# Substitutions in a nanobody directed at mouse oocyte-expressed protein homolog

The target was oocyte-expressed protein homolog from Mus musculus.

Target sequence: MASHTADADAKPDSDSQKLLNVLPVSLRLRTRPWWFPIQEVSNPLVLYMEAWVAERVIGTDQAEISEIEWMCQALLTVDSVNSGNLAEITIFGQPSAQTRMKNILLNMAAWHKENELQRAVKVKEVEEFLKIRASSILSKLSKKGLKLAGFPLPLEGRETQMES

Starting nanobody, numbered sequentially along the chain: DVQLVESGGGLVQPGGSLRLSCAASGFTFSLYIMGWFRQAPGKEREFIGSIRWDGSTTFYAVSEKGRFTISRDNSKNTLYLQMNSLRPEDTAVYYCAADDPRNRNNVPAYWGQGTLVTVSS

Structure prediction before any mutation:
Amino acid sequence: MASHTADADAKPDSDSQKLLNVLPVSLRLRTRPWWFPIQEVSNPLVLYMEAWVAERVIGTDQAEISEIEWMCQALLTVDSVNSGNLAEITIFGQPSAQTRMKNILLNMAAWHKENELQRAVKVKEVEEFLKIRASSILSKLSKKGLKLAGFPLPLEGRETQMES
Amino acid sequence: DVQLVESGGGLVQPGGSLRLSCAASGFTFSLYIMGWFRQAPGKEREFIGSIRWDGSTTFYAVSEKGRFTISRDNSKNTLYLQMNSLRPEDTAVYYCAADDPRNRNNVPAYWGQGTLVTVSS
């Protein structure tokens, strides 16, 4: 077709127009790799995870997406939803490829969540140890009559609440 | 430098078969996705199919399923297109294409010069 213009009508380029009509989330078509045919993008699978979990799974700036797509023979897109609290992950491909990618992503998500929980517990234990040590140092300096120029005063009461 | 050189084009009768080859150099062939495109006179270049770097998965345009087979031989740095049951509508310049699989390009980074296939009685 020598001259085709994207007017408001839906008739001209049937493959592009059909794909755009099937994908309600804008611009996903424009990031489709050339090697993945348009016919494989029907009936996508959608899943959600917390935004921080998605960042761990797909990497900073979505750096791991291409490798995950190649491993699973499927495409994925990630959109920020719910004011940035959730990631909407849309998976394109044959049903078996969609299932494979979904399972991999959910397993990675569970692994990162468990590791973050364990990390948070350890950090809290270290923070409590450091608070006890800092209070002891400040108590010793106070008994010697020294003032800590530029240091904040101890937070009394909060540390005693932990022992209860 | 990256080079992709197609060969095997020519004149063939309707219903015939033809095998195209694409010799690749200038990159690590076994790490790249490869594909075939074609461009008929007066038409835009269209996707035929692609093949994963290890040959384990191919994707085809729907209209080409069952007549065309893409394969690769990583030991020879060569991509192939087997075309069967050829029709006059298959007359086109056929192009080899390549890209790093981790890129999200919507157009291949590298192209061959093309080989002409003419299907005519």

All structures and binding effects described here were inferred by computation, and none was measured.

## 1. Arg104Phe

Binder Arg104, in CDR3, formed a salt bridge with target Glu69 and a hydrogen bond to the target Thr31 backbone. Phenylalanine left predicted binding about unchanged, and the starting design remained the incumbent. The mutant could not be placed reliably, so its tolerance of the lost charge went unexplained.

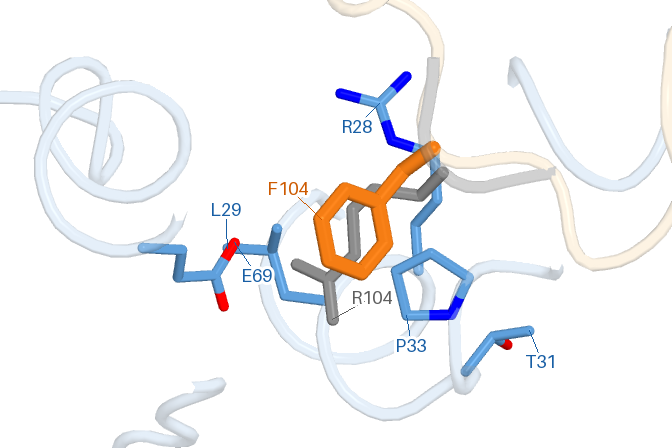
Arg104Phe near target Thr31, Pro33 and Glu69, with the old binder overlaid on the new pose (old side chain gray, new orange, target residues blue). These views use one predicted model apiece and draw its polar contacts as dashes; the text goes by what most predictions agree on, which may be fewer bonds.

## 2. Val107Ile

Val107 of CDR3 grazed target Trp34. The mutant outperformed the incumbent in silico and replaced it. Isoleucine, one methylene larger, touched Trp34 just as lightly, and binder Arg102 lost its backbone hydrogen bond to target Ser66, so the contacts did not explain the gain.

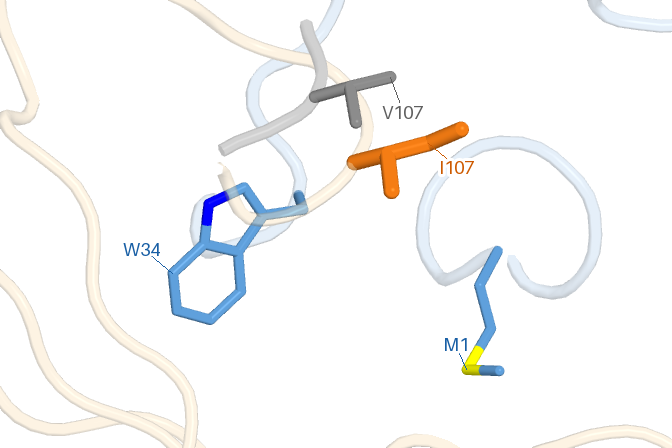
Val107Ile with target Met1 and Trp34.

## 3. Asp99Glu

Asp99 in CDR3 hydrogen-bonded to target Trp34 and packed against it. With glutamate the modelled interaction became weaker, and the incumbent was retained. Glu99 kept both contacts and reached target Trp35, but the pose shifted, separating binder Ile33 from Trp34 and binder Pro101 from Trp35. In this background, the longer acid may have fitted only at its neighbors' expense.

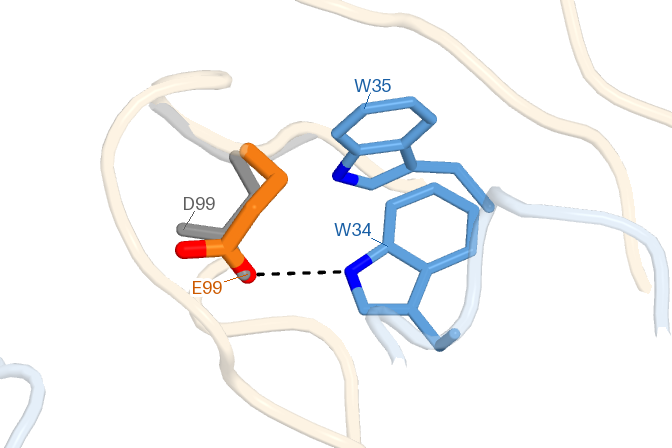
Asp99Glu with target Trp34 and Trp35.

## 4. Thr57His

In CDR2, Thr57 made marginal contact with target Gln73. Histidine was computed to be unfavorable and was not kept. It lay against target Gln94, while binder Arg52 and Trp53 lost their packing on target Trp35 and Trp70, respectively. New contacts near the target's N-terminus apparently did not compensate for those aromatic surfaces.

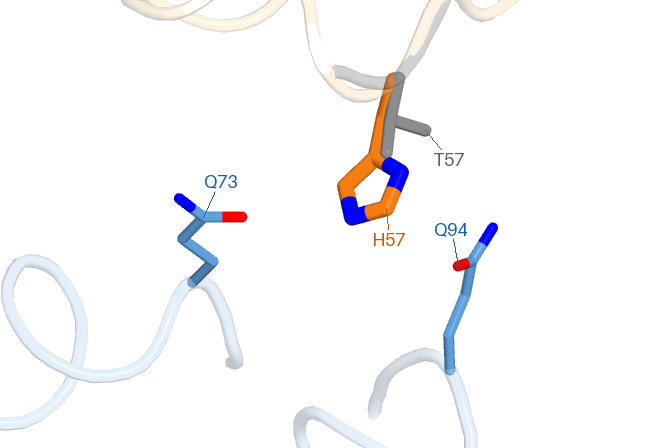
Thr57His with target Gln73 and Gln94.

## 5. Asn105Ser

The backbone of CDR3 residue Asn105 hydrogen-bonded to that of target Trp34. The mutant was expected to bind about as well as the incumbent, which stayed. Serine preserved the bond, plausibly because a main-chain interaction depends little on which small polar side chain is attached. Binder Arg102 lost its salt bridge to target Glu67 without evident net cost.

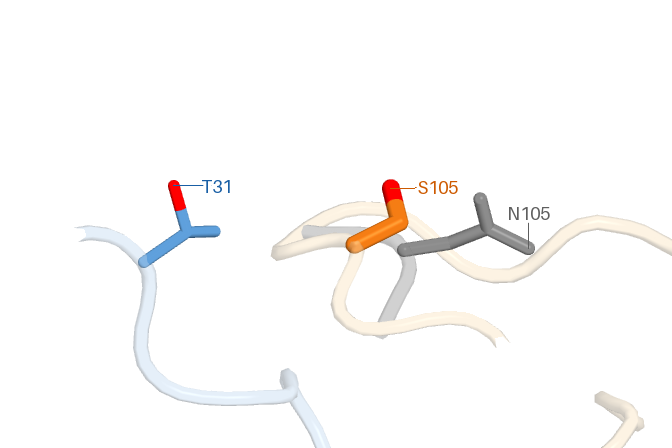
Asn105Ser beside target Thr31.

## 6. Ile33Trp

Ile33 of CDR1 rested against target Trp34 and Trp35. The tryptophan mutant underperformed in silico and was set aside. No dependable pose emerged, although an indole may simply have been too large for the space that isoleucine occupied.

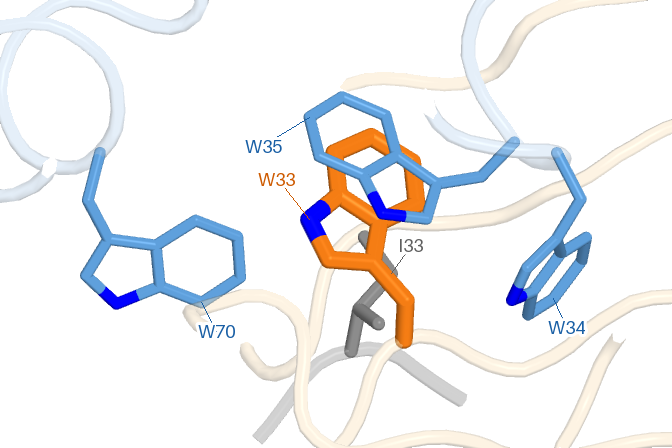
Ile33Trp with target Trp34, Trp35 and Trp70.

## 7. Trp53Val

Trp53 in CDR2 packed against target Trp70 and Gln73. Valine was predicted to diminish binding and was not adopted. It retained only the Trp70 contact, and the pose moved, taking binder Phe59 off target Pro37 and binder Leu31 off Trp70. The cost may have come from this wider rearrangement more than from the local loss.

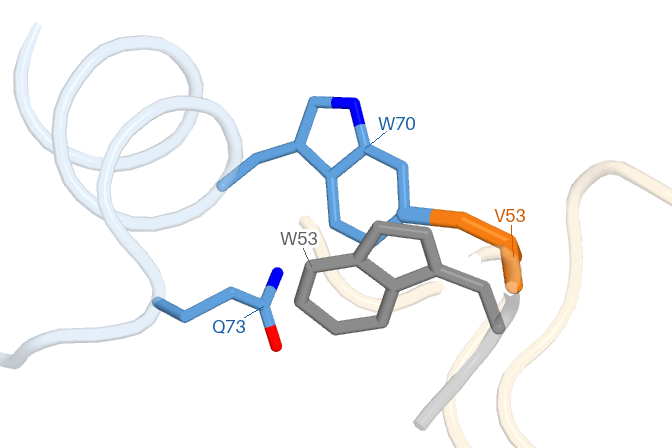
Trp53Val with target Trp70 and Gln73.

## 8. Ala109Gln

Ala109, late in CDR3, had no persistent contact with the target. Glutamine was computed to be favorable and joined Ile107 in the incumbent. It formed no lasting contact either, and binder Asn106 ceased to pack against target Thr31, leaving the benefit without a direct explanation.

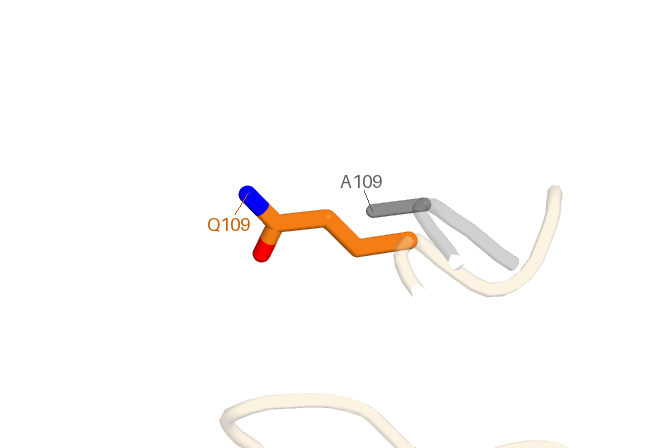
Ala109Gln, with no target residue near enough to be drawn.

## 9. Arg52Met

In the incumbent, Arg52 of CDR2 did not consistently engage the target. Methionine made no appreciable difference to modelled binding, so arginine was retained. Met52 packed against target Trp35 and Gln73, and binder Ser56 and Thr57 gained hydrogen bonds to Gln73. Such bonds may have done little more than replace bonds to water.

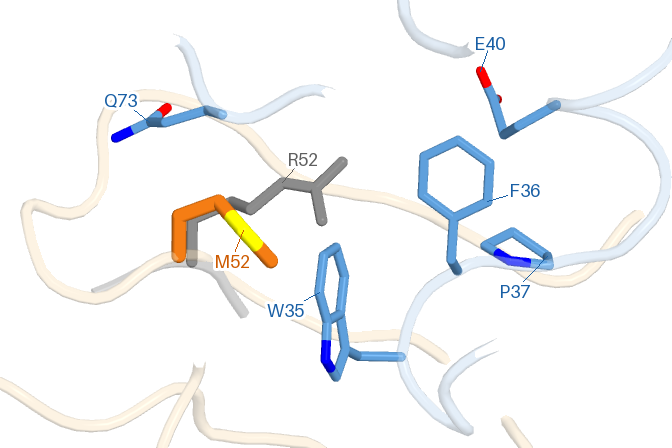
Arg52Met with target Trp35, Phe36, Pro37, Glu40 and Gln73.

## 10. Ala98Phe

Ala98, at the base of CDR3, lay just within reach of target Trp34. The mutant was expected to be a weaker binder and was dropped. Phenylalanine added no real packing on Trp34, and in a shifted pose binder Asp99 lost its hydrogen bond to that residue while binder Trp53 left target Trp70. The ring probably displaced the loop.

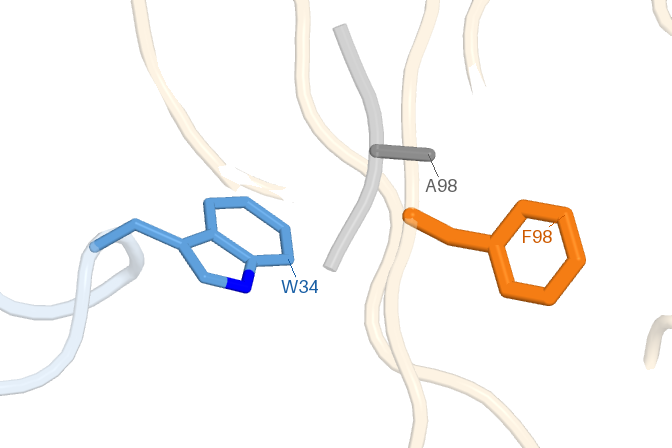
Ala98Phe beside target Trp34.

## 11. Asn106Phe

Asn106 of CDR3 brushed target Arg32 and Trp34. The substitution was computed to be roughly neutral and was not carried forward. Phe106 lay along target Arg30, Thr31 and Arg32, and CDR2 gained contacts with target Trp70 and Gln73. The polar stretch beside the ring may have offered little hydrophobic reward.

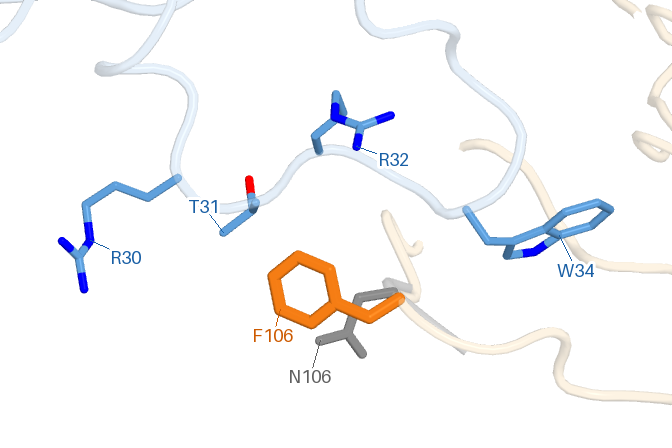
Asn106Phe with target Arg30, Thr31, Arg32 and Trp34.

## 12. Trp53His

At this stage binder Trp53 leaned on target Trp70. The histidine mutant performed on a par with the incumbent in silico and did not replace it. His53 held no stable contact, but binder Arg102 and Arg104 both engaged target Gln62. These gains may have offset the loss, and the pose shift seen with valine did not recur.

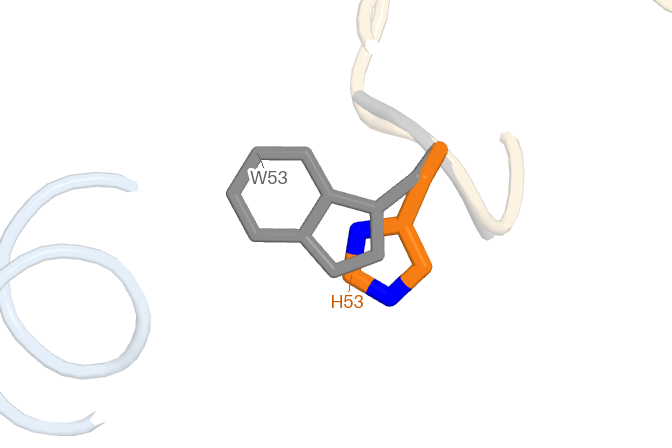
Trp53His, with no target residue within drawing distance.

## 13. Leu31Glu

Leu31 in CDR1 lacked a steady partner on the target. Predicted binding was essentially the same with glutamate, and leucine stayed. Glu31 was likewise unengaged, suggesting that its charge could remain solvated. Elsewhere, binder Thr57 gained packing against target Trp70.

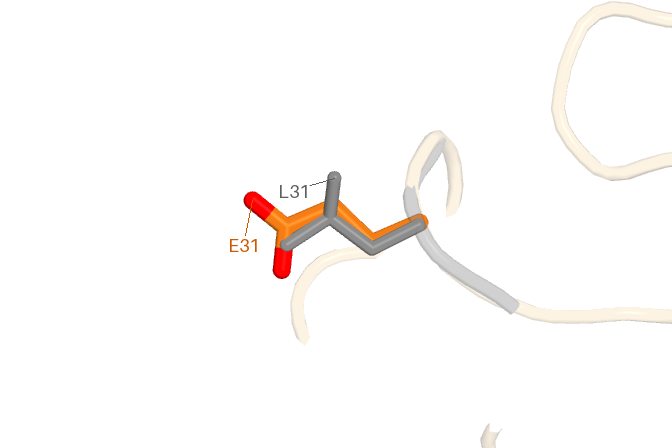
Leu31Glu, with no target residue close enough to show.

## 14. Asp99Glu

In the incumbent carrying Ile107 and Gln109, binder Asp99 still hydrogen-bonded to and packed against target Trp34. The modelled interaction became stronger with glutamate, which was carried forward. Glu99 kept both contacts, and binder Thr57 came to rest on target Trp70. Only Gln109 distinguished this mutant from mutant 3, so it may have allowed the loop to accommodate the longer acid without moving the binder.

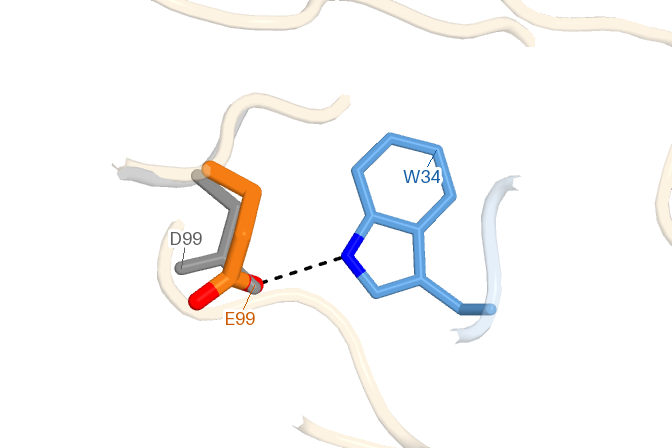
Asp99Glu beside target Trp34.

## 15. Pro101Thr

Pro101 of CDR3 hydrogen-bonded through its backbone to target Ser66. Threonine was predicted to diminish binding, and proline remained. The bond survived and binder Arg104 gained one to the target Leu76 backbone, but binder Arg102 lost its packing on target Ala63. A small polar residue may have supported the loop less well against this helix.

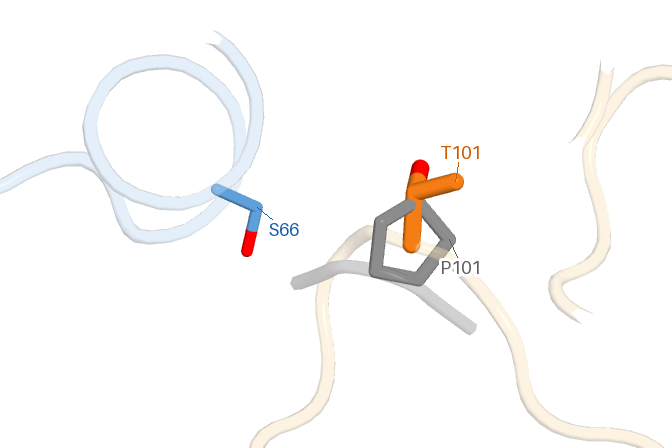
Pro101Thr beside target Ser66.

## 16. Glu99Gln

Binder Glu99 met target Trp34 through packing and a hydrogen bond. The glutamine mutant underperformed by a wide margin in silico and was rejected. Gln99 kept both contacts and added target Trp35, but the pose changed: binder Phe47 left target Trp35 and Pro37, and binder Ile33 left target Trp70. Because the two side chains are similar in size, charge probably mattered, a carboxylate being a stronger acceptor for an indole NH than an amide.

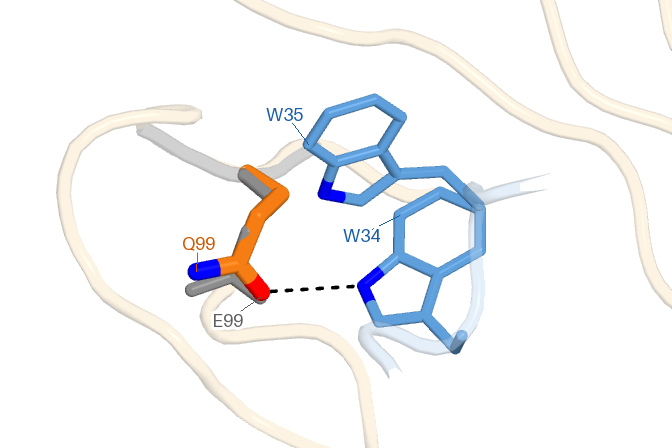
Glu99Gln with target Trp34 and Trp35.

## 17. Pro101Asn

Binder Pro101 contacted target Ser66 through a main-chain hydrogen bond. Asparagine was computed to be unfavorable, leaving the incumbent in place. Asn101 also bonded to Ser66, but binder Arg102 came away from target Ala63, and the backbone bond between binder Asn105 and target Trp34 disappeared. As with threonine, removing the proline ring without adding packing at this position may have unsettled CDR3.

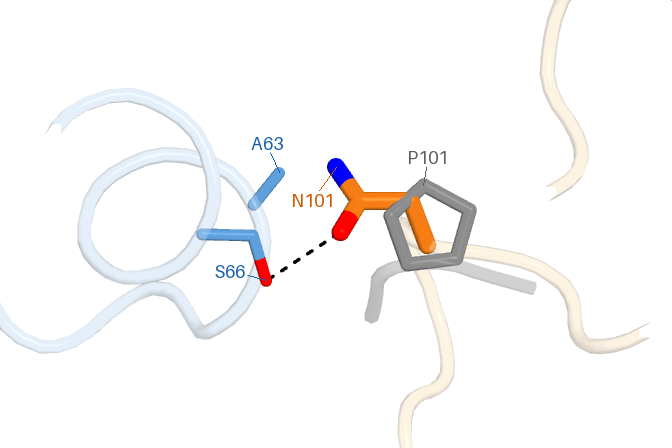
Pro101Asn with target Ala63 and Ser66.

## 18. Pro101Tyr

Tyrosine was substituted for the same binder proline, whose backbone bonded to target Ser66. This substitution was predicted to boost binding and was kept. Tyr101 preserved the backbone bond and packed against target Ala63. Its ring probably covered helix surface that threonine and asparagine could not.

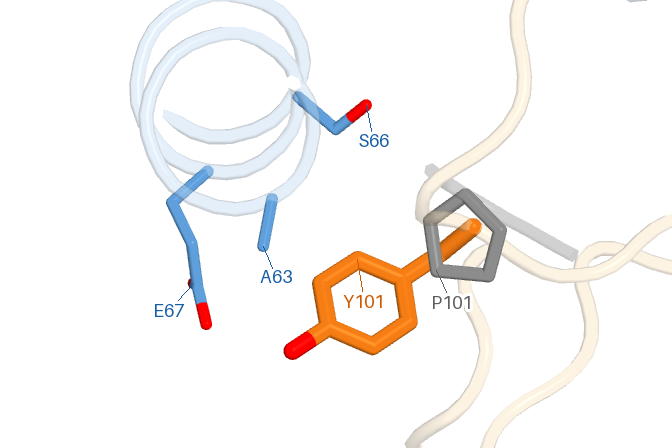
Pro101Tyr with target Ala63, Ser66 and Glu67.

## Final design and predicted preferences of the target

The highest-ranked variant was Asp99Glu + Pro101Tyr + Val107Ile + Ala109Gln. Its interface was modelled with confidence, and it was expected to be a far stronger binder than the starting design.

Final sequence: DVQLVESGGGLVQPGGSLRLSCAASGFTFSLYIMGWFRQAPGKEREFIGSIRWDGSTTFYAVSEKGRFTISRDNSKNTLYLQMNSLRPEDTAVYYCAAEDYRNRNNIPQYWGQGTLVTVSS

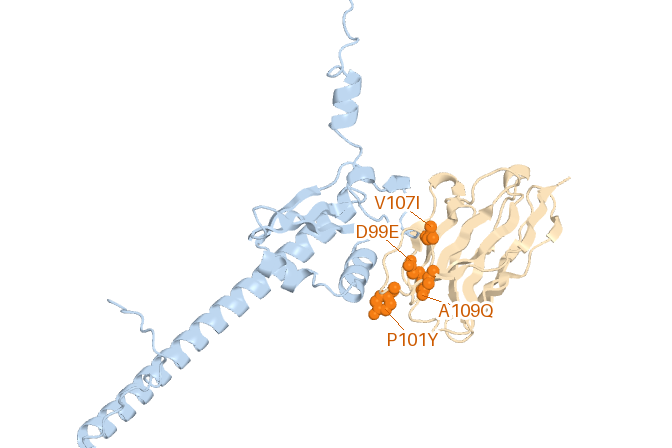
The whole final complex, with the target pale blue, the binder pale orange and the side chains that differ from the start as orange spheres.

The predictions favored a hydrophobic surface around target Trp34 and Trp35, supplied by binder Ile33, Phe37, Phe47, Phe59 and Pro108. Hydrogen bonds accompanied it, from binder Ser50 to the Trp35 backbone and from binder Glu99 and the Asn105 backbone to Trp34. An acid was preferred at binder position 99, with glutamate surpassing aspartate only when Gln109 was present. Binder Ile107 and Gln109 were favored for reasons their contacts did not reveal.

Along the target helix, the best model placed an aromatic ring at binder position 101 against Ala63, paired binder Arg52 and Arg104 with target Glu67 and Glu69, and gathered binder Trp53, Thr57 and Phe59 around target Trp70. Neither arginine appeared essential in earlier backgrounds.

The predictions argued against bulky aromatics at binder positions 33 and 98, valine at 53, histidine at 57, glutamine at 99 and small polar residues at 101. Extra contacts alone, as with Met52 or Phe106, brought no computed benefit, and the favored substitutions were ones that left the existing pose intact.